The target is the ribonuclease VapC from Phycicoccus sp.: MTSIVVDTSAVMAIVRAEPGAEWLSRQLRDSDHRLMSSATGLELGIVLESRTTTLTALDAIRSLQIELAPFDEEQFELGLRAWRMYGRGRHPASLNYGDCFTYALAKITGHAILCVGNDFARADLPVLTPPQT

The starting binder is a nanobody: QVQLVESGGGLVQPGGRLRLSCAASGFTSSILLMQWYRQSPGTERELVAAINMGNGKTDYGDSVKGRFTISRDNAKTTVYLEMNSLKPEDTATYYCSALADLWVYWGRGTQVTVSS

The two are predicted to dock like this:
Amino acid sequence: MTSIVVDTSAVMAIVRAEPGAEWLSRQLRDSDHRLMSSATGLELGIVLESRTTTLTALDAIRSLQIELAPFDEEQFELGLRAWRMYGRGRHPASLNYGDCFTYALAKITGHAILCVGNDFARADLPVLTPPQT
Amino acid sequence: QVQLVESGGGLVQPGGRLRLSCAASGFTSSILLMQWYRQSPGTERELVAAINMGNGKTDYGDSVKGRFTISRDNAKTTVYLEMNSLKPEDTATYYCSALADLWVYWGRGTQVTVSS
Repeated sequence: MTSIVVDTSAVMAIVRAEPGAEWLSRQLRDSDHRLMSSATGLELGIVLESRTTTLTALDAIRSLQIELAPFDEEQFELGLRAWRMYGRGRHPASLNYGDCFTYALAKITGHAILCVGNDFARADLPVLTPPQT
Repeated sequence: QVQLVESGGGLVQPGGRLRLSCAASGFTSSILLMQWYRQSPGTERELVAAINMGNGKTDYGDSVKGRFTISRDNAKTTVYLEMNSLKPEDTATYYCSALADLWVYWGRGTQVTVSS
């Protein structure tokens, strides 16, 4: 049984058919559980609905079979520690506000992060990201 | 077997019109999104139009707004691209894609050439 934590960047790449979308889709298909922080879900909705009129956050979350996990106090503490250690202006990982929610859920669950880019890989968690570039 | 089959491409004069079709078959679950992309040699692939297959909402690339219309026939699981006021810069291979079953599917493409 395999579980992953899904970042906004992975969903955006899939729905926009960006390079790596097929690889990312394969990781989703190969996982038994696809988790996302409820706070990350709001970020996804803002990003997605600002860029297109075709999909809502709920359309994407339901169709990609993503389970929203509530953001809570323990995750707040983990996210704030992550920013202190890896945050923009403090560390090359340069985690931003939204990244901290994905990080906190991945940290508390022990699951790898499905994402695009290198920010999370430069921190201390396992990541699944399309090969190269 | 999942298939996307494009048709309706061809040669047309500037100012002309064409209608492309993309027939989807072999899907066992609902298709979330169907899209048209196009690509000319030496250029990057470009979004042309998208339609949500559940609610019919649409979106368009900036270069085709007001000239192209995407529509659907859910009974046949087919999407259409009505292309009006065609220009030489619309010359490209047009590809259909579908997001379904946690996967992005692509058709083979159909050629559109706009030339005198």

The site on VapC includes a largely helical stretch from I14 to R29, a loop from T52 to L55, and a helix bearing S63 and L64. The nanobody's CDR1 and CDR2 meet the loop, CDR3 lies against the helices, and framework residues Y37, R45 and W106 gather around target A17. Numbering is sequential along each chain, with no antibody scheme. Structures and outcomes alike are computed, so every verdict comes from a prediction rather than an assay. Each mutant is built on the best design so far, called the reference, and compared with it.

The first mutant carries L99E and L102R in CDR3, and the modelled interaction gets much weaker. In the reference, L99 rests on target V15, and L102 on target R29 and L64. The mutant cannot be placed reliably, but charges probably suit these greasy contacts poorly, especially an arginine beside target R29. Neither mutation is kept.

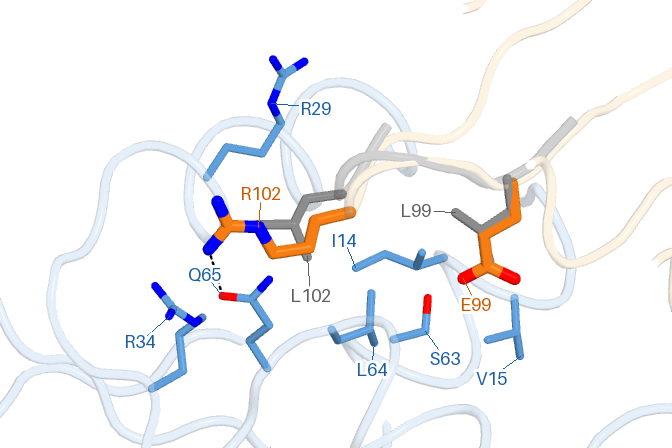
L102R and L99E near target V15, R29 and L64, with old side chains gray, new ones orange and target residues blue. Only one of the repeated predictions is pictured each time, with dashes for its possible hydrogen bonds; only those that persist from model to model count as bonds in the text.

L33S in CDR1 with W103S in CDR3 also weakens the modelled interaction greatly. L33 normally lies against target T54 and L55, and W103 against target S25, R26 and R29. No dependable pose emerges, plausibly because two small serines cannot replace so much nonpolar surface.

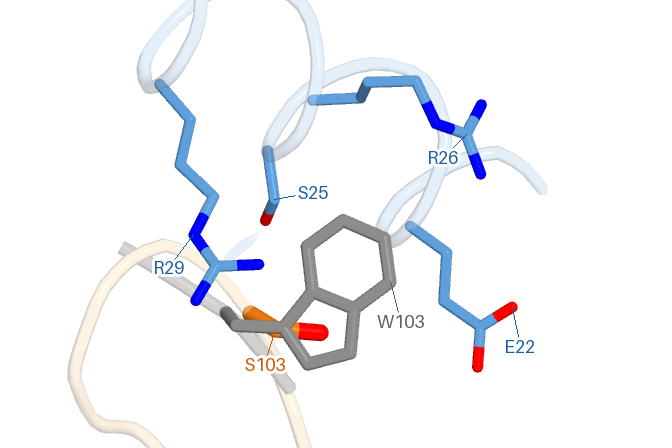
W103S, laid onto the earlier design's pose, beside target E22, S25, R26 and R29.

With L102Y and Y105F in CDR3, the predicted strength is about the same. Y102 keeps the leucine's partners, reaches target R34 and hydrogen-bonds to target Q65, while F105 gives up a marginal contact. Binder L32, however, leaves target S63. Position 102 appears to have room for a ring, but the starting design remains the reference.

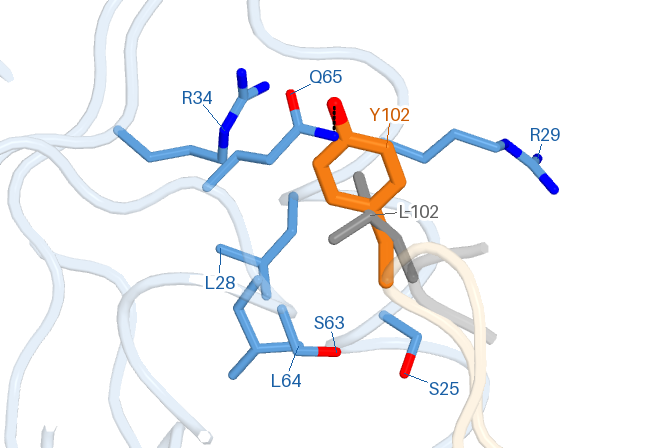
L102Y among target S25, R29, R34, L64 and Q65.

N52G in CDR2 and V104I in CDR3 make the modelled interaction stronger. Isoleucine's extra carbon settles against target I14 and A21, which valine only grazed. G52 loses a hydrogen bond to the target T54 backbone, yet binder N55 and K57 now engage target T53, and binder R45 forms a salt bridge with target E22. Better filling, a resettled CDR2 or both may be responsible. This mutant becomes the reference.

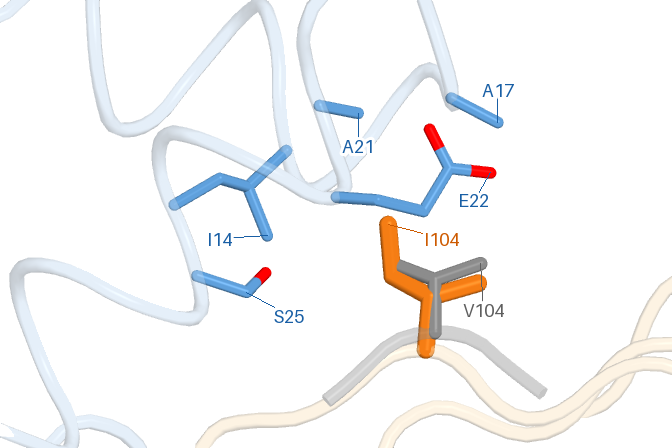
V104I beside target I14, A21 and S25.

Next come I51Q in CDR2 and L99E, and the modelled interaction is far weaker. Both original residues only skim the target here, I51 at T54 and L99 at I14 and V15, and the mutant has no reliable pose. This second loss involving E99 suggests that the nonpolar patch disfavors charge, though I51Q might also disturb the nanobody's fold.

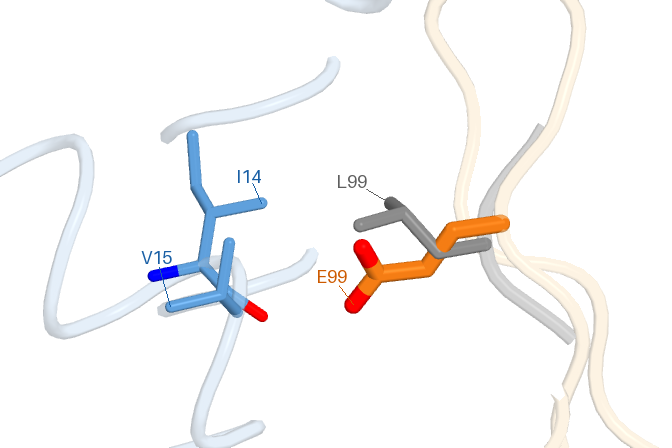
L99E next to target I14 and V15.

D59T in CDR2, paired with Y105W, weakens the modelled interaction. Binder D59 hydrogen-bonds to target T52 and T53 and rests against target T54, whereas threonine retains only the T52 bond. W105 finds no lasting partner, so the thinner polar network is the likelier cause.

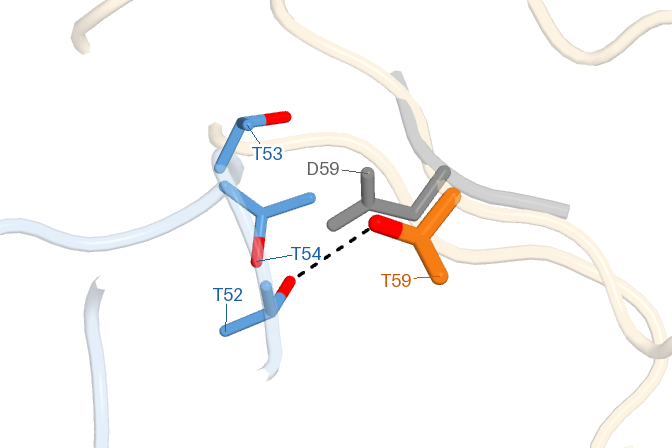
Binder D59T beside target T52, T53 and T54.

Combining T58Y in CDR2 with L102M strengthens the modelled interaction, and both are carried forward. Position 58 bonds to target T53 through its backbone, as before. The flexible methionine keeps target R29, R34 and L64 and extends to Q65. That reach may explain the gain, although neither mutation is tested alone.

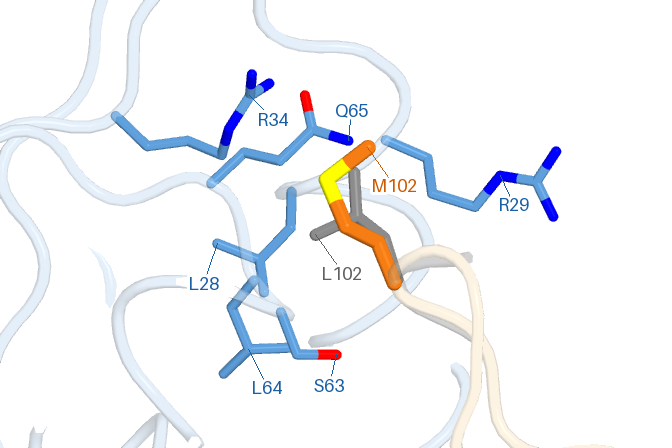
L102M among target R29, R34, L64 and Q65.

G52N and M102S leave the modelled interaction much weaker. Serine bonds to the target S63 backbone and still touches target L64, but no longer covers R29, R34 or Q65. N52 regains its bond to target T54, while binder N55 and K57 let go of target T53. The new hydrogen bonds apparently cannot repay the lost contacts.

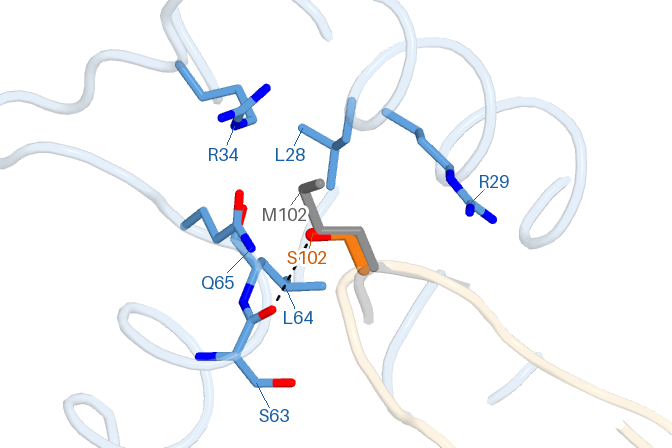
M102S with target R29, R34, S63 and L64.

With G52Y and Y58L, the predicted strength falls steeply. Y52 lies against target T54 and L55, and L58 preserves its backbone bond, but binder N55 and D59 both lose their bonds to the target T53 backbone. A bulky residue at 52 may prop CDR2 away from the target loop.

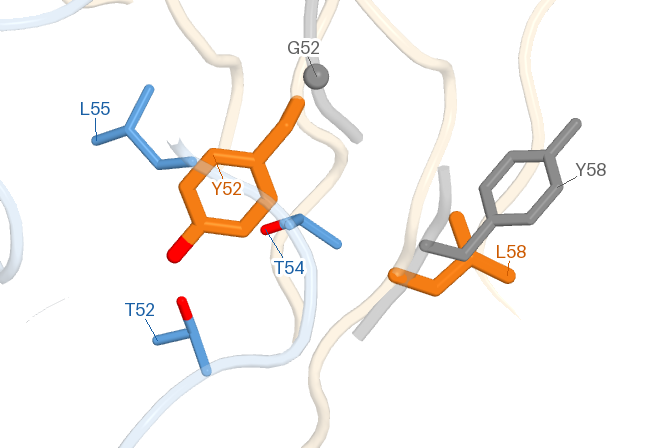
G52Y and Y58L near target T52, T54 and L55.

The mutant with D59E and L99M has a weaker modelled interaction. M99 touches more than leucine did, adding target I14 and L64 to V15. The longer E59, however, holds target T52 while losing T53 and T54. Either that loss or an awkward methionine fit could account for the result.

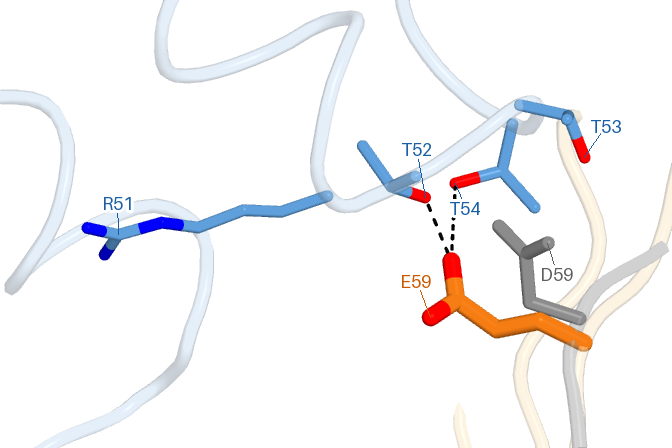
Binder D59E alongside target R51, T52, T53 and T54.

A50H and I51N, neighbors in CDR2, make the modelled interaction far weaker. H50 gains a hydrogen bond to target T54, which alanine only brushed, and position 51 stays peripheral. Meanwhile binder Y58 loses its bond to target T53, and binder D59 releases target T52. Added bulk near T54 again seems to disrupt the surrounding network.

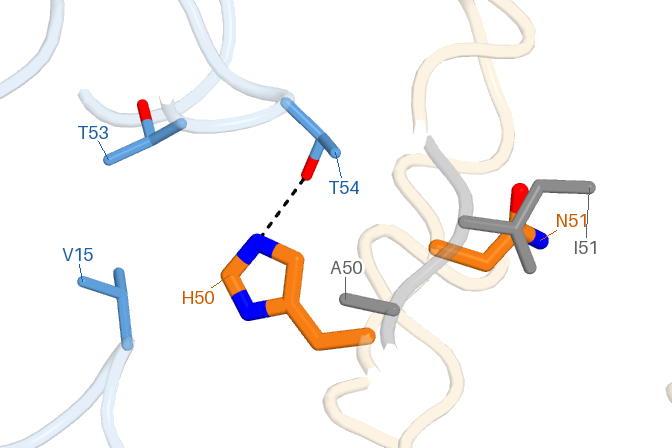
A50H and I51N near target V15, T53 and T54.

Q35S in CDR1 and D101G in CDR3 give a stronger modelled interaction and a new reference. Neither old side chain made much contact, and S35 has no steady partner. The backbone of G101 now bonds to target S63, and that of M102 to target R29, although W103 leaves target R26. Glycine may let CDR3 adopt a better-fitting shape, but Q35S could contribute too.

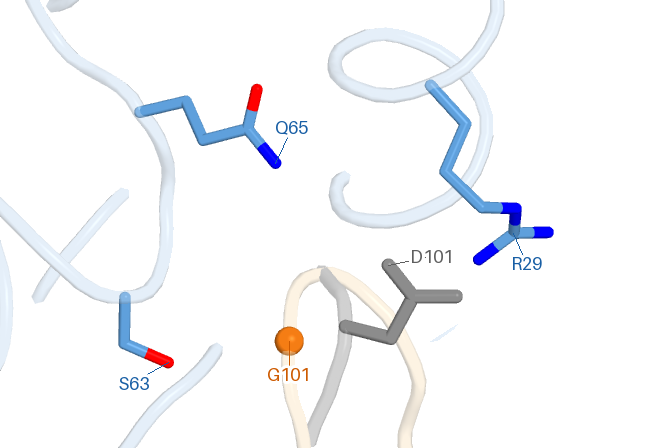
D101G beside target R29, S63 and Q65.

L32M in CDR1 with W103Y leaves the modelled interaction essentially unchanged. M32 keeps target L55 and D59 and adds S63, while Y103 leans on target R29 as tryptophan did. Both positions seem to accept similar side chains, and the reference stands.

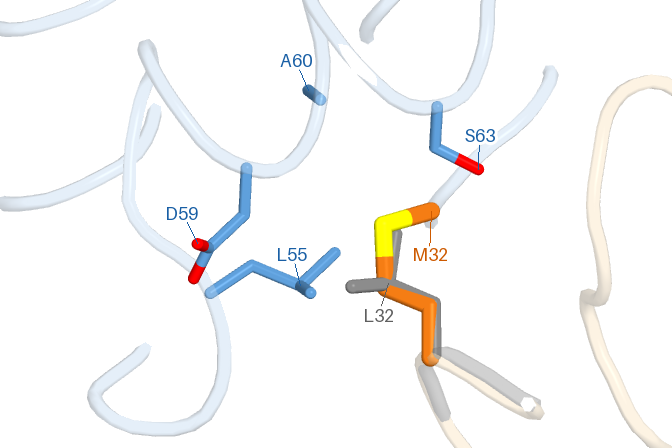
L32M among target L55, D59, A60 and S63.

After N55G in CDR2 and I104V, the modelled interaction is much weaker. Glycine drops the asparagine's bond to the target T53 backbone, and valine retains target I14 but not A21 or S25. Binder R45 also loses its bonds to target A17 and E22, and G101 its bond to target S63. These small truncations appear to shift the wider interface.

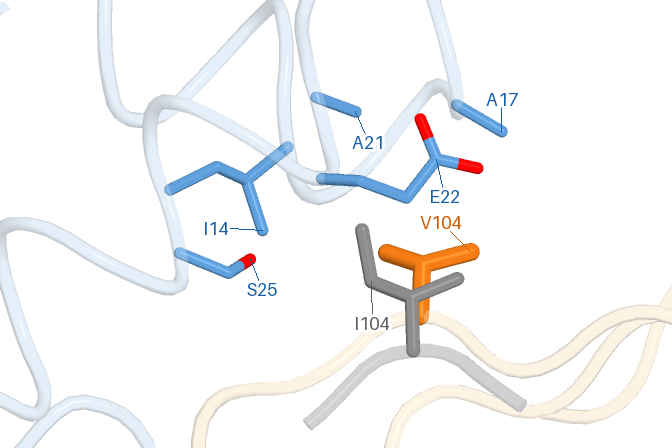
I104V beside target I14, A21, E22 and S25.

L32M and D59E together make no appreciable difference to the predicted strength. M32 again reaches target S63. E59 keeps a bond to target T52 and now forms a salt bridge with target R16, perhaps offsetting the bonds that it and Y58 lose to target T53. The effect of glutamate here may depend on context, and neither mutation is retained.

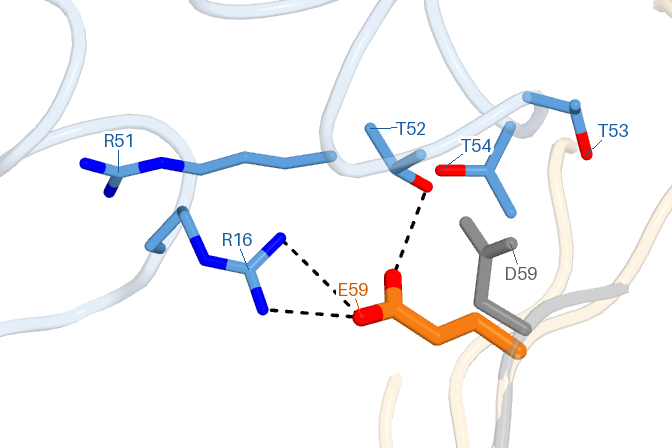
Binder D59E with target R16, T52, T53 and T54.

L33V with G52L weakens the modelled interaction sharply. The shorter V33 loses target T54, and L52 merely grazes the target loop. Binder N55 loses its bond to target T53, and R45 its bonds to target A17 and E22. This fits a need for space at 52, though shortening 33 may matter as well.

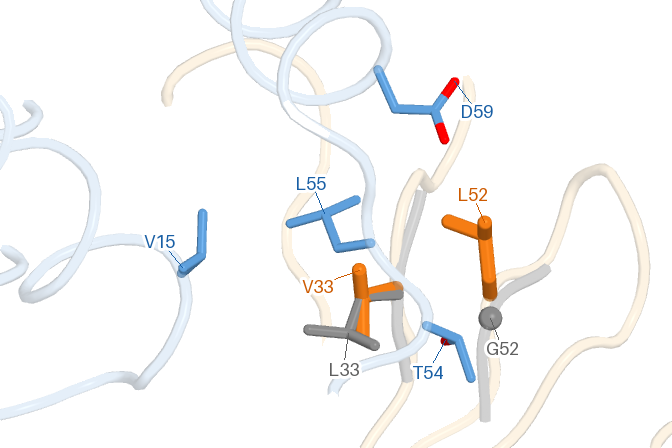
L33V and G52L near target V15, T54, L55 and D59.

The best design carries Q35S, N52G, T58Y, D101G, L102M and V104I, with a confidently predicted interface and a modelled interaction far stronger than at the start. Its sequence is: QVQLVESGGGLVQPGGRLRLSCAASGFTSSILLMSWYRQSPGTERELVAAIGMGNGKYDYGDSVKGRFTISRDNAKTTVYLEMNSLKPEDTATYYCSALAGMWIYWGRGTQVTVSS

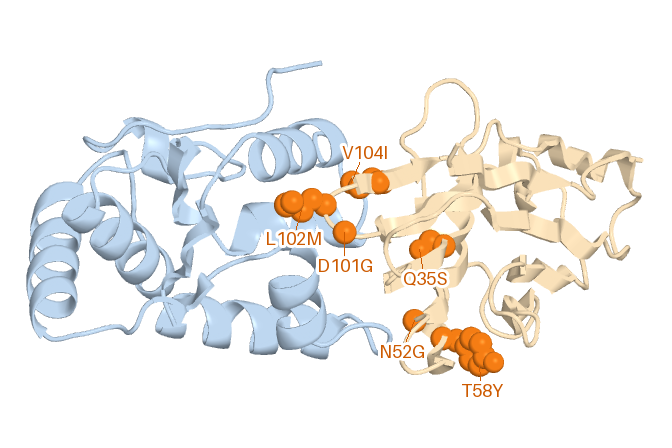
The whole final complex, with the target pale blue, the binder pale orange and side chains that differ from the start as orange spheres.

Against the VapC helices, the predictions favor nonpolar side chains in CDR3: leucine at 99 for target V15, methionine at 102 between target R29 and L64, an aromatic ring at 103 on target R29, and isoleucine at 104 for target I14 and A21. Glycine at 101 adds a backbone bond to target S63, while framework Y37, R45 and W106 hold the region around target A17 and E22.

At the target's T52 to L55 loop, they favor hydrogen bonds from binder N55, D59 and the backbone of 58, with glycine at 52 and hydrophobic residues at 32 and 33. They disfavor charge at 99, serine or arginine at 102, bulk at 50 or 52, and trimming 33, 55 or 104. Because the mutations come in pairs, these preferences are inferences, but they suggest judging each new contact by what it displaces.